Target, a bacterial short-chain dehydrogenase/reductase family oxidoreductase: MVNIIFMFALMKAAKPHLEPGSAIVTTTSVQAFDPSPNLMDYAATKAAIHNFTISLARQLIDAGIRVNGVAPGPIWTALQLNGGQLPGELAAFGQESPMKRAGQPVELAPVYVFLASNQASYVTGQIYGVTGGKKIN

Starting design, an 83-residue minibinder: SPSFIYITLNIYPGKGLRFSIHMTIRQDTSKNLDEFIKSIKEMAEKLFKEYAKEMKKKGIEVSAEETIRDNDGVLLKETFLQN

Structure prediction before any mutation:
């Protein structure tokens, strides 16, 4: 899976520039997928990114660098609002979540800020779901 | 005071699946921010070049976009890459 190879290489390349007290927050990205229907590759990629985040956190503990991840559910973006979707498709976006709506970017951003901040000093190797109630395991 | 840097790398292999890497880094040091951004940009270009070379052997055109933004969403750097 090329996605995980890129994430590994980019994170490895970033490490020499990080000092003790630095923090890394990863995201599983599935935004703007071509409508090609390979759901198994998506699920496998998400799982690999979660496991990679946890492994990297373990490797960087002695360097004083925390590593966590965010698993977003459906999030409204400017592309979703301006992308020419039919009204019914826009109304259905996020309805599968337990909260019965998509989240806003402003509801996602504070989690990244928290995980990167010193307020999360005992948090490493964790994947935070911001999903409207959908389990991320 | 710490600065938060958001790095997004979007990779477009032909008309297929987009792959994205998002990285948020808290910079607690007095290191030169411009040097850090330059190093991340140069490494992303190296990774893309190697990936694009491999994909060209398969007959697949690849492009990429990298953006680096500060905590307020202000664009600090933008790079477009094409095979």
């Amino acid at each position: 899976m090329v996605n995980i190879i890129f994430m590994f290489a980019l994170m490895k390349a970033a490490k020499p520039h990080l000092e003790p007290g630095s923090a890394i927050v990863t995201t599983t990205s599935v935004q703007a997928f071509d409508p090609s229907p390979n759901l198994m590759d998506y699920a496998a990629t998400k799982a690999a990114i979660h496991n990679f985040t946890i492994s990297l956190a373990r490797q960087l503990i002695d360097a004083g660098i925390r590593v966590n991840g965010v698993a977003p559910g459906p999030i409204w973006t400017a592309l979703q609002l301006n992308g020419g979707q039919l009204p019914g498709e826009l109304a259905a976006f996020g309805q599968e979540s337990p909260m019965k709506r998509a989240g806003q970017p402003v509801e996602l951003a504070p989690v990244y800020v928290f995980l990167a901040s010193n307020q999360a000093s005992y948090v490493t190797g964790q994947i935070y779901g911001v999903t409207g109630g959908k389990k991320i395991n | 005071s710490p600065s938060f840097i958001y790095i997004t790398l979007n990779i477009y292999p032909g008309k297929g699946l987009r792959f994205s890497i998002h990285m948020t880094i808290r910079q607690d040091t007095s290191k030169n921010l411009d040097e850090f951004i330059k190093s991340i940009k140069e490494m992303a270009e190296k990774l893309f070049k190697e990936y694009a070379k491999e994909m060209k052997k398969k007959g697949i055109e690849v492009s990429a976009e990298e953006t680096i933004r500060d905590n307020d969403g202000v664009l600090l750097k933008e790079t477009f890459l094409q095979n």

The site combines a target strand, including V25 and T27, with a largely nonpolar helix running from V2 to H17. The binder lays its second strand along the target strand and its first helix against the target helix. All structures and binding outcomes here are computed, not measured. Each round mutates the parent sequence, the best binder so far, and residues belong to the binder unless marked as the target's.

Round 1. What does F19L/T24I do? In the second strand, F19 touches target N3, and T24 makes a backbone hydrogen bond with target V25.

Prediction: Binding is about unchanged. L19 touches target V2, while I24 keeps the backbone bond and adds target Y112. Strand pairing uses main-chain atoms, which probably explains why it survives.

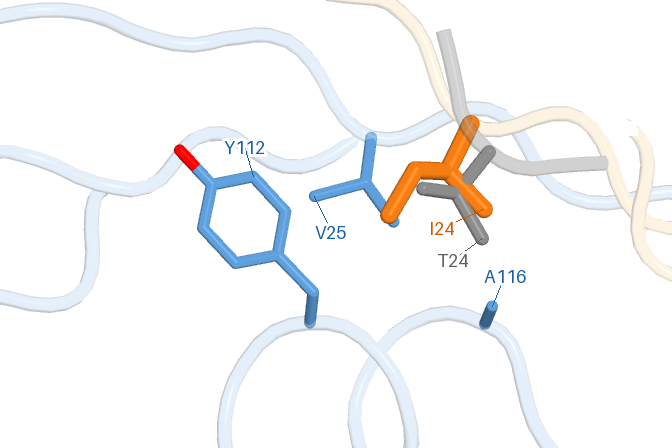
T24I beside target V25, Y112 and A116, with the old side chain gray, the new one orange and target residues blue. Only one of the repeated predictions is pictured each time, with dashes for its possible hydrogen bonds; the discussion ignores those that don't recur across predictions.

Round 2. How does R26E/D28S fare? Strand residue R26 rests on target A116 and hydrogen-bonds to target N118, while loop residue D28 grazes target G21.

Prediction: The variant comes out level with the parent sequence. Neither new residue makes much contact, and the binder shifts, gaining target A32 and F33 but losing contacts with target L10 and M11. These changes may cancel.

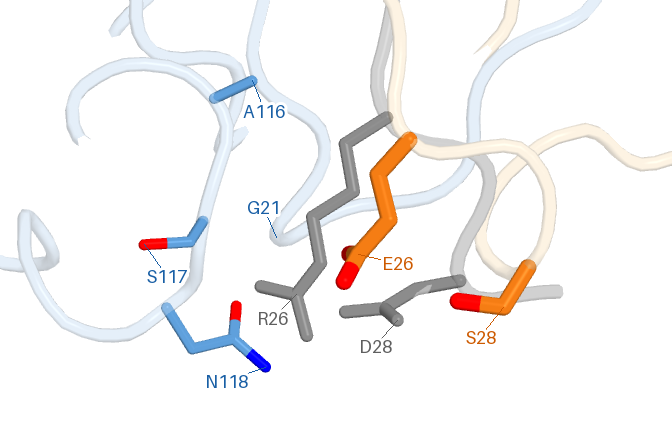
R26E/D28S near target G21, A116 and N118.

Round 3. What follows from R18F/F19L? Strand residue R18 brushes target Q31, A32 and F33, and F19 meets target N3.

Prediction: Computed affinity holds steady. F18 only skims target L79, and L19 touches target N3 and F6. The backbone bond from T24 to target V25 is lost without evident cost.

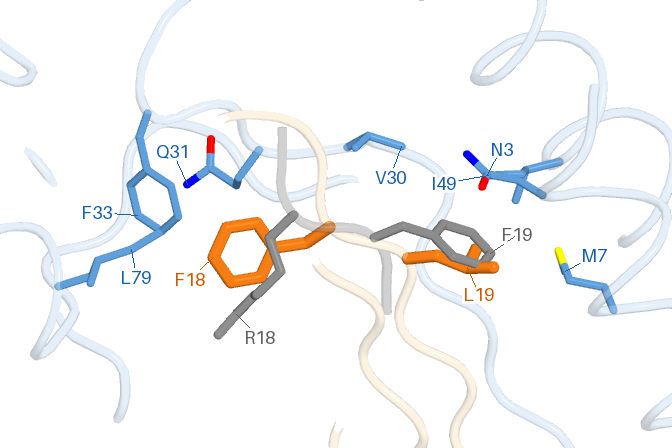
R18F/F19L near target N3, Q31 and L79, with the old binder overlaid on the new pose.

Round 4. What about R26P/N71E? R26 contacts target A116 and N118, while loop residue N71 has no lasting target partner.

Prediction: Binding is weaker, and no reliable pose emerges. Proline lacks a backbone NH and may disrupt the strand, though its effect is not separated from that of N71E.

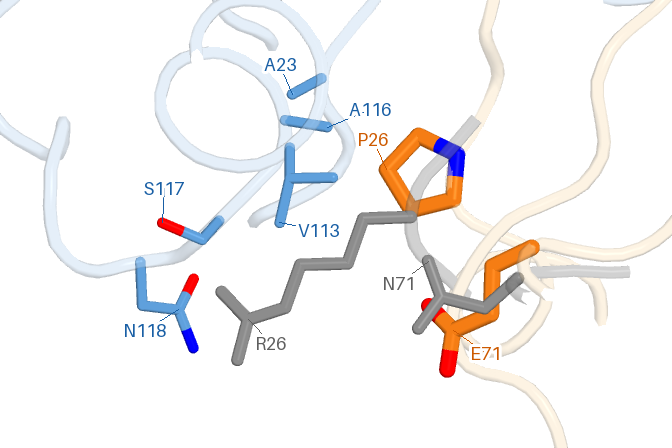
R26P/N71E, with target A23, A116 and N118.

Round 5. Does R18Y alone matter? The arginine lies at the fringe of target Q31, A32 and F33.

Prediction: Binding is essentially unchanged. Y18 settles against target Q31 and L79, and F19 reaches target V30, so added contact need not bring an advantage.

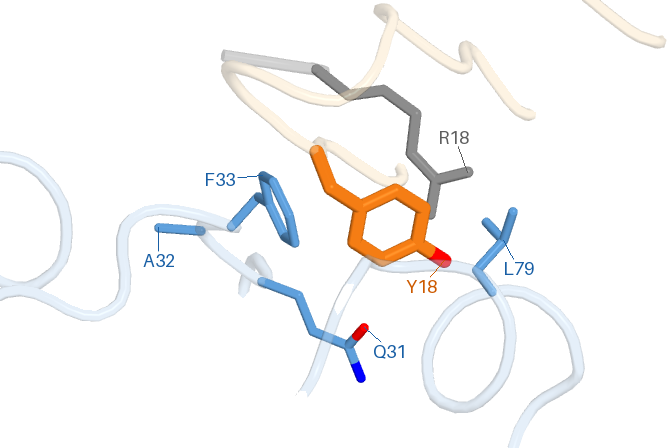
R18Y among target Q31, A32, F33 and L79.

Round 6. How does R26N/S39H compare? R26 touches target A116 and N118, and helix residue S39 lies against target H17.

Prediction: Modelled affinity falls, and the binder's placement is uncertain. Histidine may crowd target H17, or asparagine may suit the strand poorly, but neither is tested alone.

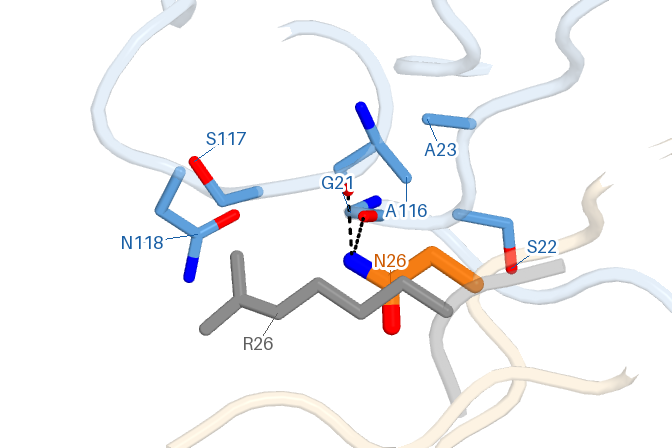
R26N near target A23, A116 and N118.

Round 7. What happens with Q27K/D28S/A44E? Strand residue Q27 and helix residue A44 have no steady target contact, and D28 grazes target G21.

Prediction: Binding is stronger, and this becomes the parent sequence. K27 forms a salt bridge with target E19, touches target L18 and hydrogen-bonds to the backbone of target H17. S28 hydrogen-bonds with target P20 and S22, and E44 meets target L10. Farther off, G16 pairs with target F33. Charge pairing at the target loop plausibly helps, but the mutations share the credit.

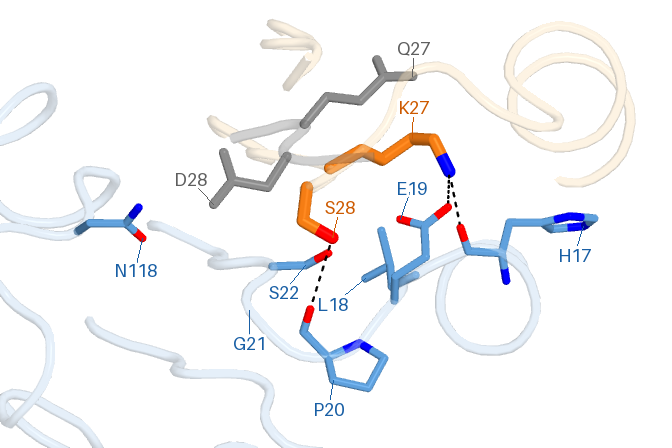
Q27K/D28S beside target residues H17 through S22.

Round 8. Where does I11F/H22S land? I11, in the first strand, touches target V2 and F6, and H22 pairs with the backbone of target T27.

Prediction: It roughly ties with the parent sequence. F11 retains only target V2, while S22 keeps the pairing, which apparently does not require histidine.

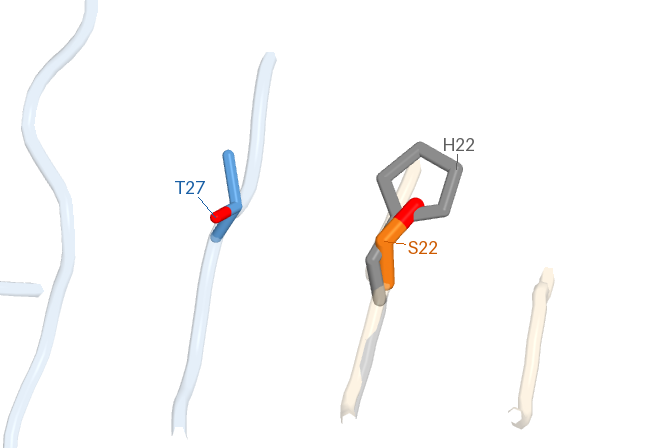
H22S opposite target T27.

Round 9. What does S28D/T29D do to the loop? S28 hydrogen-bonds with target P20 and S22, and T29 with target E19.

Prediction: Binding is about the same. Those bonds disappear, and D28 sits near the like charge of target E19. The contacts do not explain this tolerance, which suggests that S28 alone does not account for round 7.

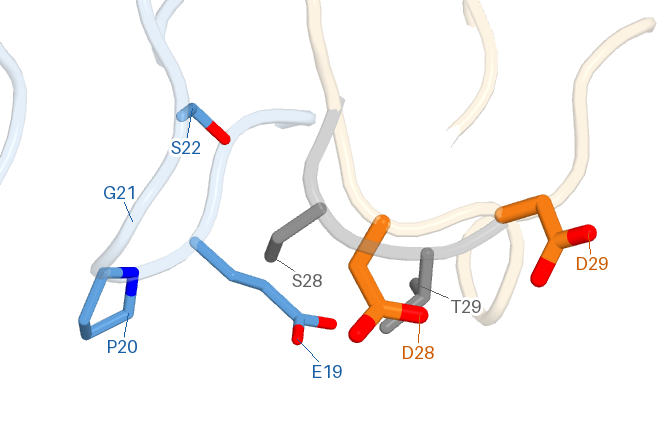
S28D/T29D beside target E19, P20, G21 and S22.

Round 10. How does H22T/L47Q perform? H22 pairs with target T27, and helix residue L47 leans on target I5 and F6.

Prediction: Computed affinity rises, and both mutations are kept. T22 preserves the pairing, Q47 adds target A9 to leucine's contacts, and M23 reaches target I24. Threonine's preference for strands or glutamine's reach could contribute.

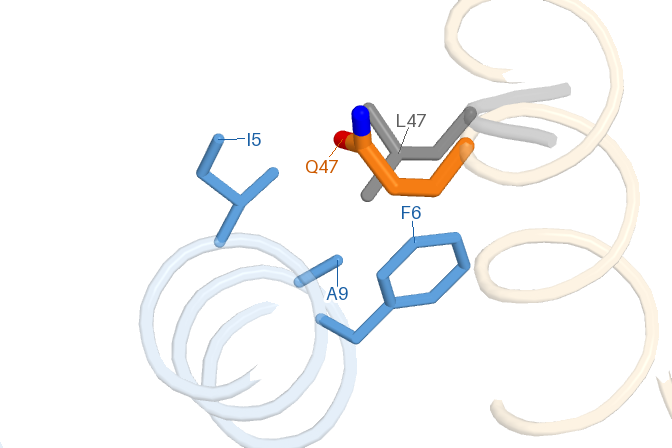
L47Q against target I5, F6 and A9.

Round 11. What comes of R18L/I25T? R18 now hydrogen-bonds with target Q31 and touches target F33, while strand residue I25 contacts target L18.

Prediction: Binding is much weaker. The binder shifts, L18 meets target T45, and T25 bonds to the backbone of target H17. G16 and L17 lose target F33 and A32, respectively. Loosening that end of the strand, or removing nonpolar contact at position 25, may be responsible.

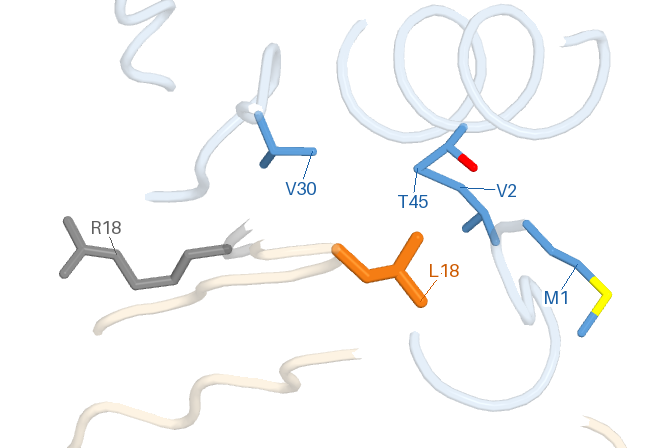
R18L near target V2, V30 and T45, with the old binder overlaid on the new pose.

Round 12. What is the effect of F36W/F48I in the helix? F36 covers target A14, H17 and L18, and F48 touches target F6.

Prediction: The variant comes out far behind. W36 keeps its neighbours and bonds to the backbone of target A14, but I48 scarcely reaches target F6, and strand contacts with target N3, T28 and F33 vanish. Lost aromatic packing or tryptophan's bulk could be the cause.

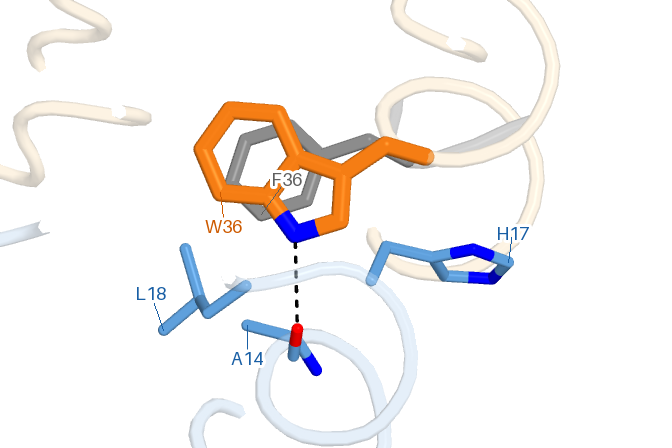
F36W against target A14, H17 and L18.

Round 13. How does F19V fare? F19 now sits among target V2, N3 and V30.

Prediction: Binding is improved, and V19 joins the parent sequence. It touches the same residues, while M43 gains target K12. Valine's branched side chain favors strands and may fit more easily here. Leucine shows no such gain in rounds 1 and 3, though it comes with other mutations there.

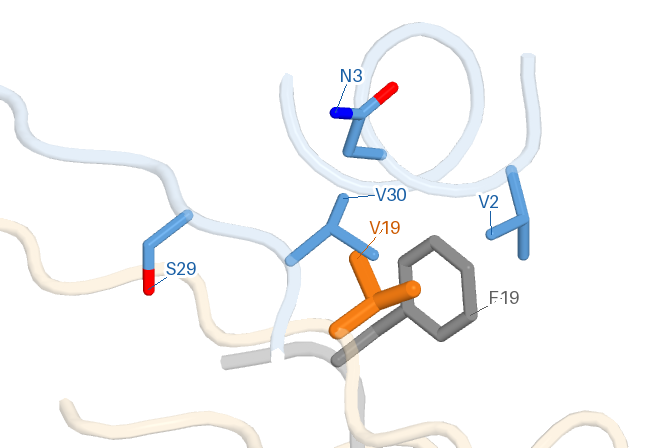
F19V among target V2, N3, S29 and V30.

Round 14. What about S28E/E44D? S28 lies along target P20, G21 and S22, and E44 rests on target L10.

Prediction: Modelled affinity falls sharply, with no dependable pose to inspect. Since D28 is tolerated earlier, negative charge there seems an incomplete explanation. Glutamate's length may matter, as may aspartate's short reach and poor fit in helices at position 44.

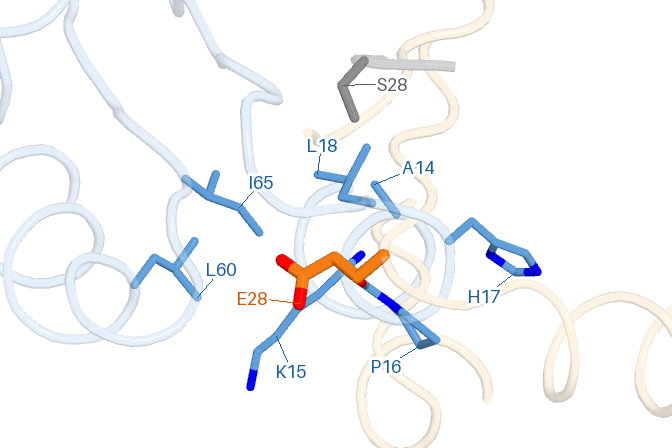
S28E near target H17, L18 and I65, with the variant overlaid on the earlier pose.

Round 15. Does R26K/E44I change things? R26 hydrogen-bonds with target G21, A23 and N118 and touches target A116, while E44 contacts target L10.

Prediction: This pair comes out ahead and is carried forward. K26 keeps those partners and bonds with target S22, despite the nearby positive charge of target R66. I44 offers target L10 a nonpolar partner, a plausible benefit that is not tested separately.

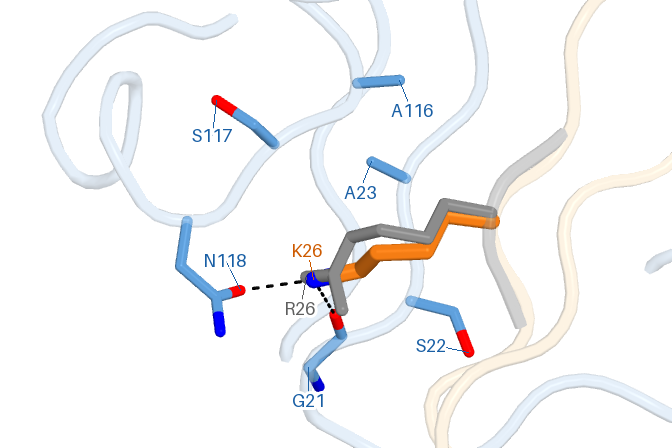
R26K beside target G21, S22, A23, A116 and N118.

Round 16. What results from I7A/F36I? I7, in the first strand, grazes target L10, and F36 lies on target A14 and H17.

Prediction: Binding is reduced. Both positions keep their partners, but I40 loses target A14 and M23 loses target T26. The smaller side chains may loosen the surrounding packing.

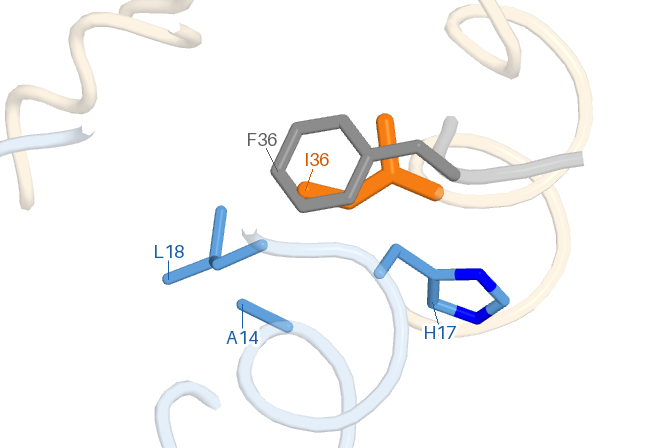
F36I beside target A14, H17 and L18.

The best design comes from round 15, with far stronger predicted binding than the start. It carries F19V/H22T/R26K/Q27K/D28S/A44I/L47Q: SPSFIYITLNIYPGKGLRVSITMTIKKSTSKNLDEFIKSIKEMIEKQFKEYAKEMKKKGIEVSAEETIRDNDGVLLKETFLQN

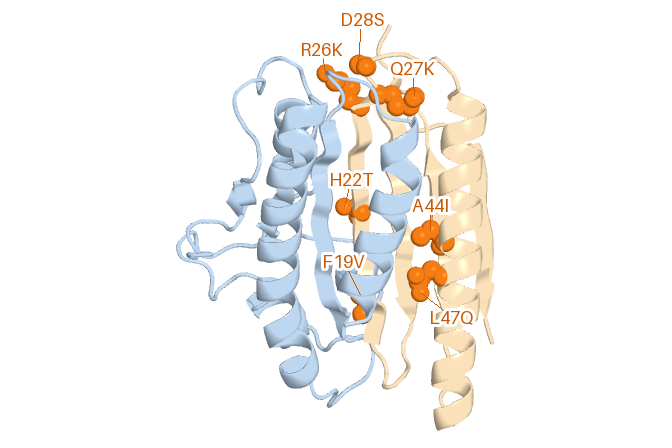
The final complex, with the target pale blue, the binder pale orange and side chains that differ from the start as orange spheres.

The predictions favor a binder whose backbone pairs along target A23 to F33, with strand-friendly side chains at 19 and 22. Valine at 19 is the only gain traced to a single mutation. Nonpolar I21, M23, I25 and I44 cover target F6, L10, M11 and L18, while aromatic F36 meets target H17, and F48 and Y51 join Q47 around target F6. The target loop appears to suit polar partners: lysine at 26, a positive charge at 27 facing target E19, and a small residue at 28.

The predictions disfavor proline or asparagine at 26, histidine at 39, leucine at 18 with threonine at 25, glutamate at 28 with aspartate at 44, resizing F36, and shrinking I7 or F48. Each of these cautions rests on paired mutations, so the individual culprits remain uncertain.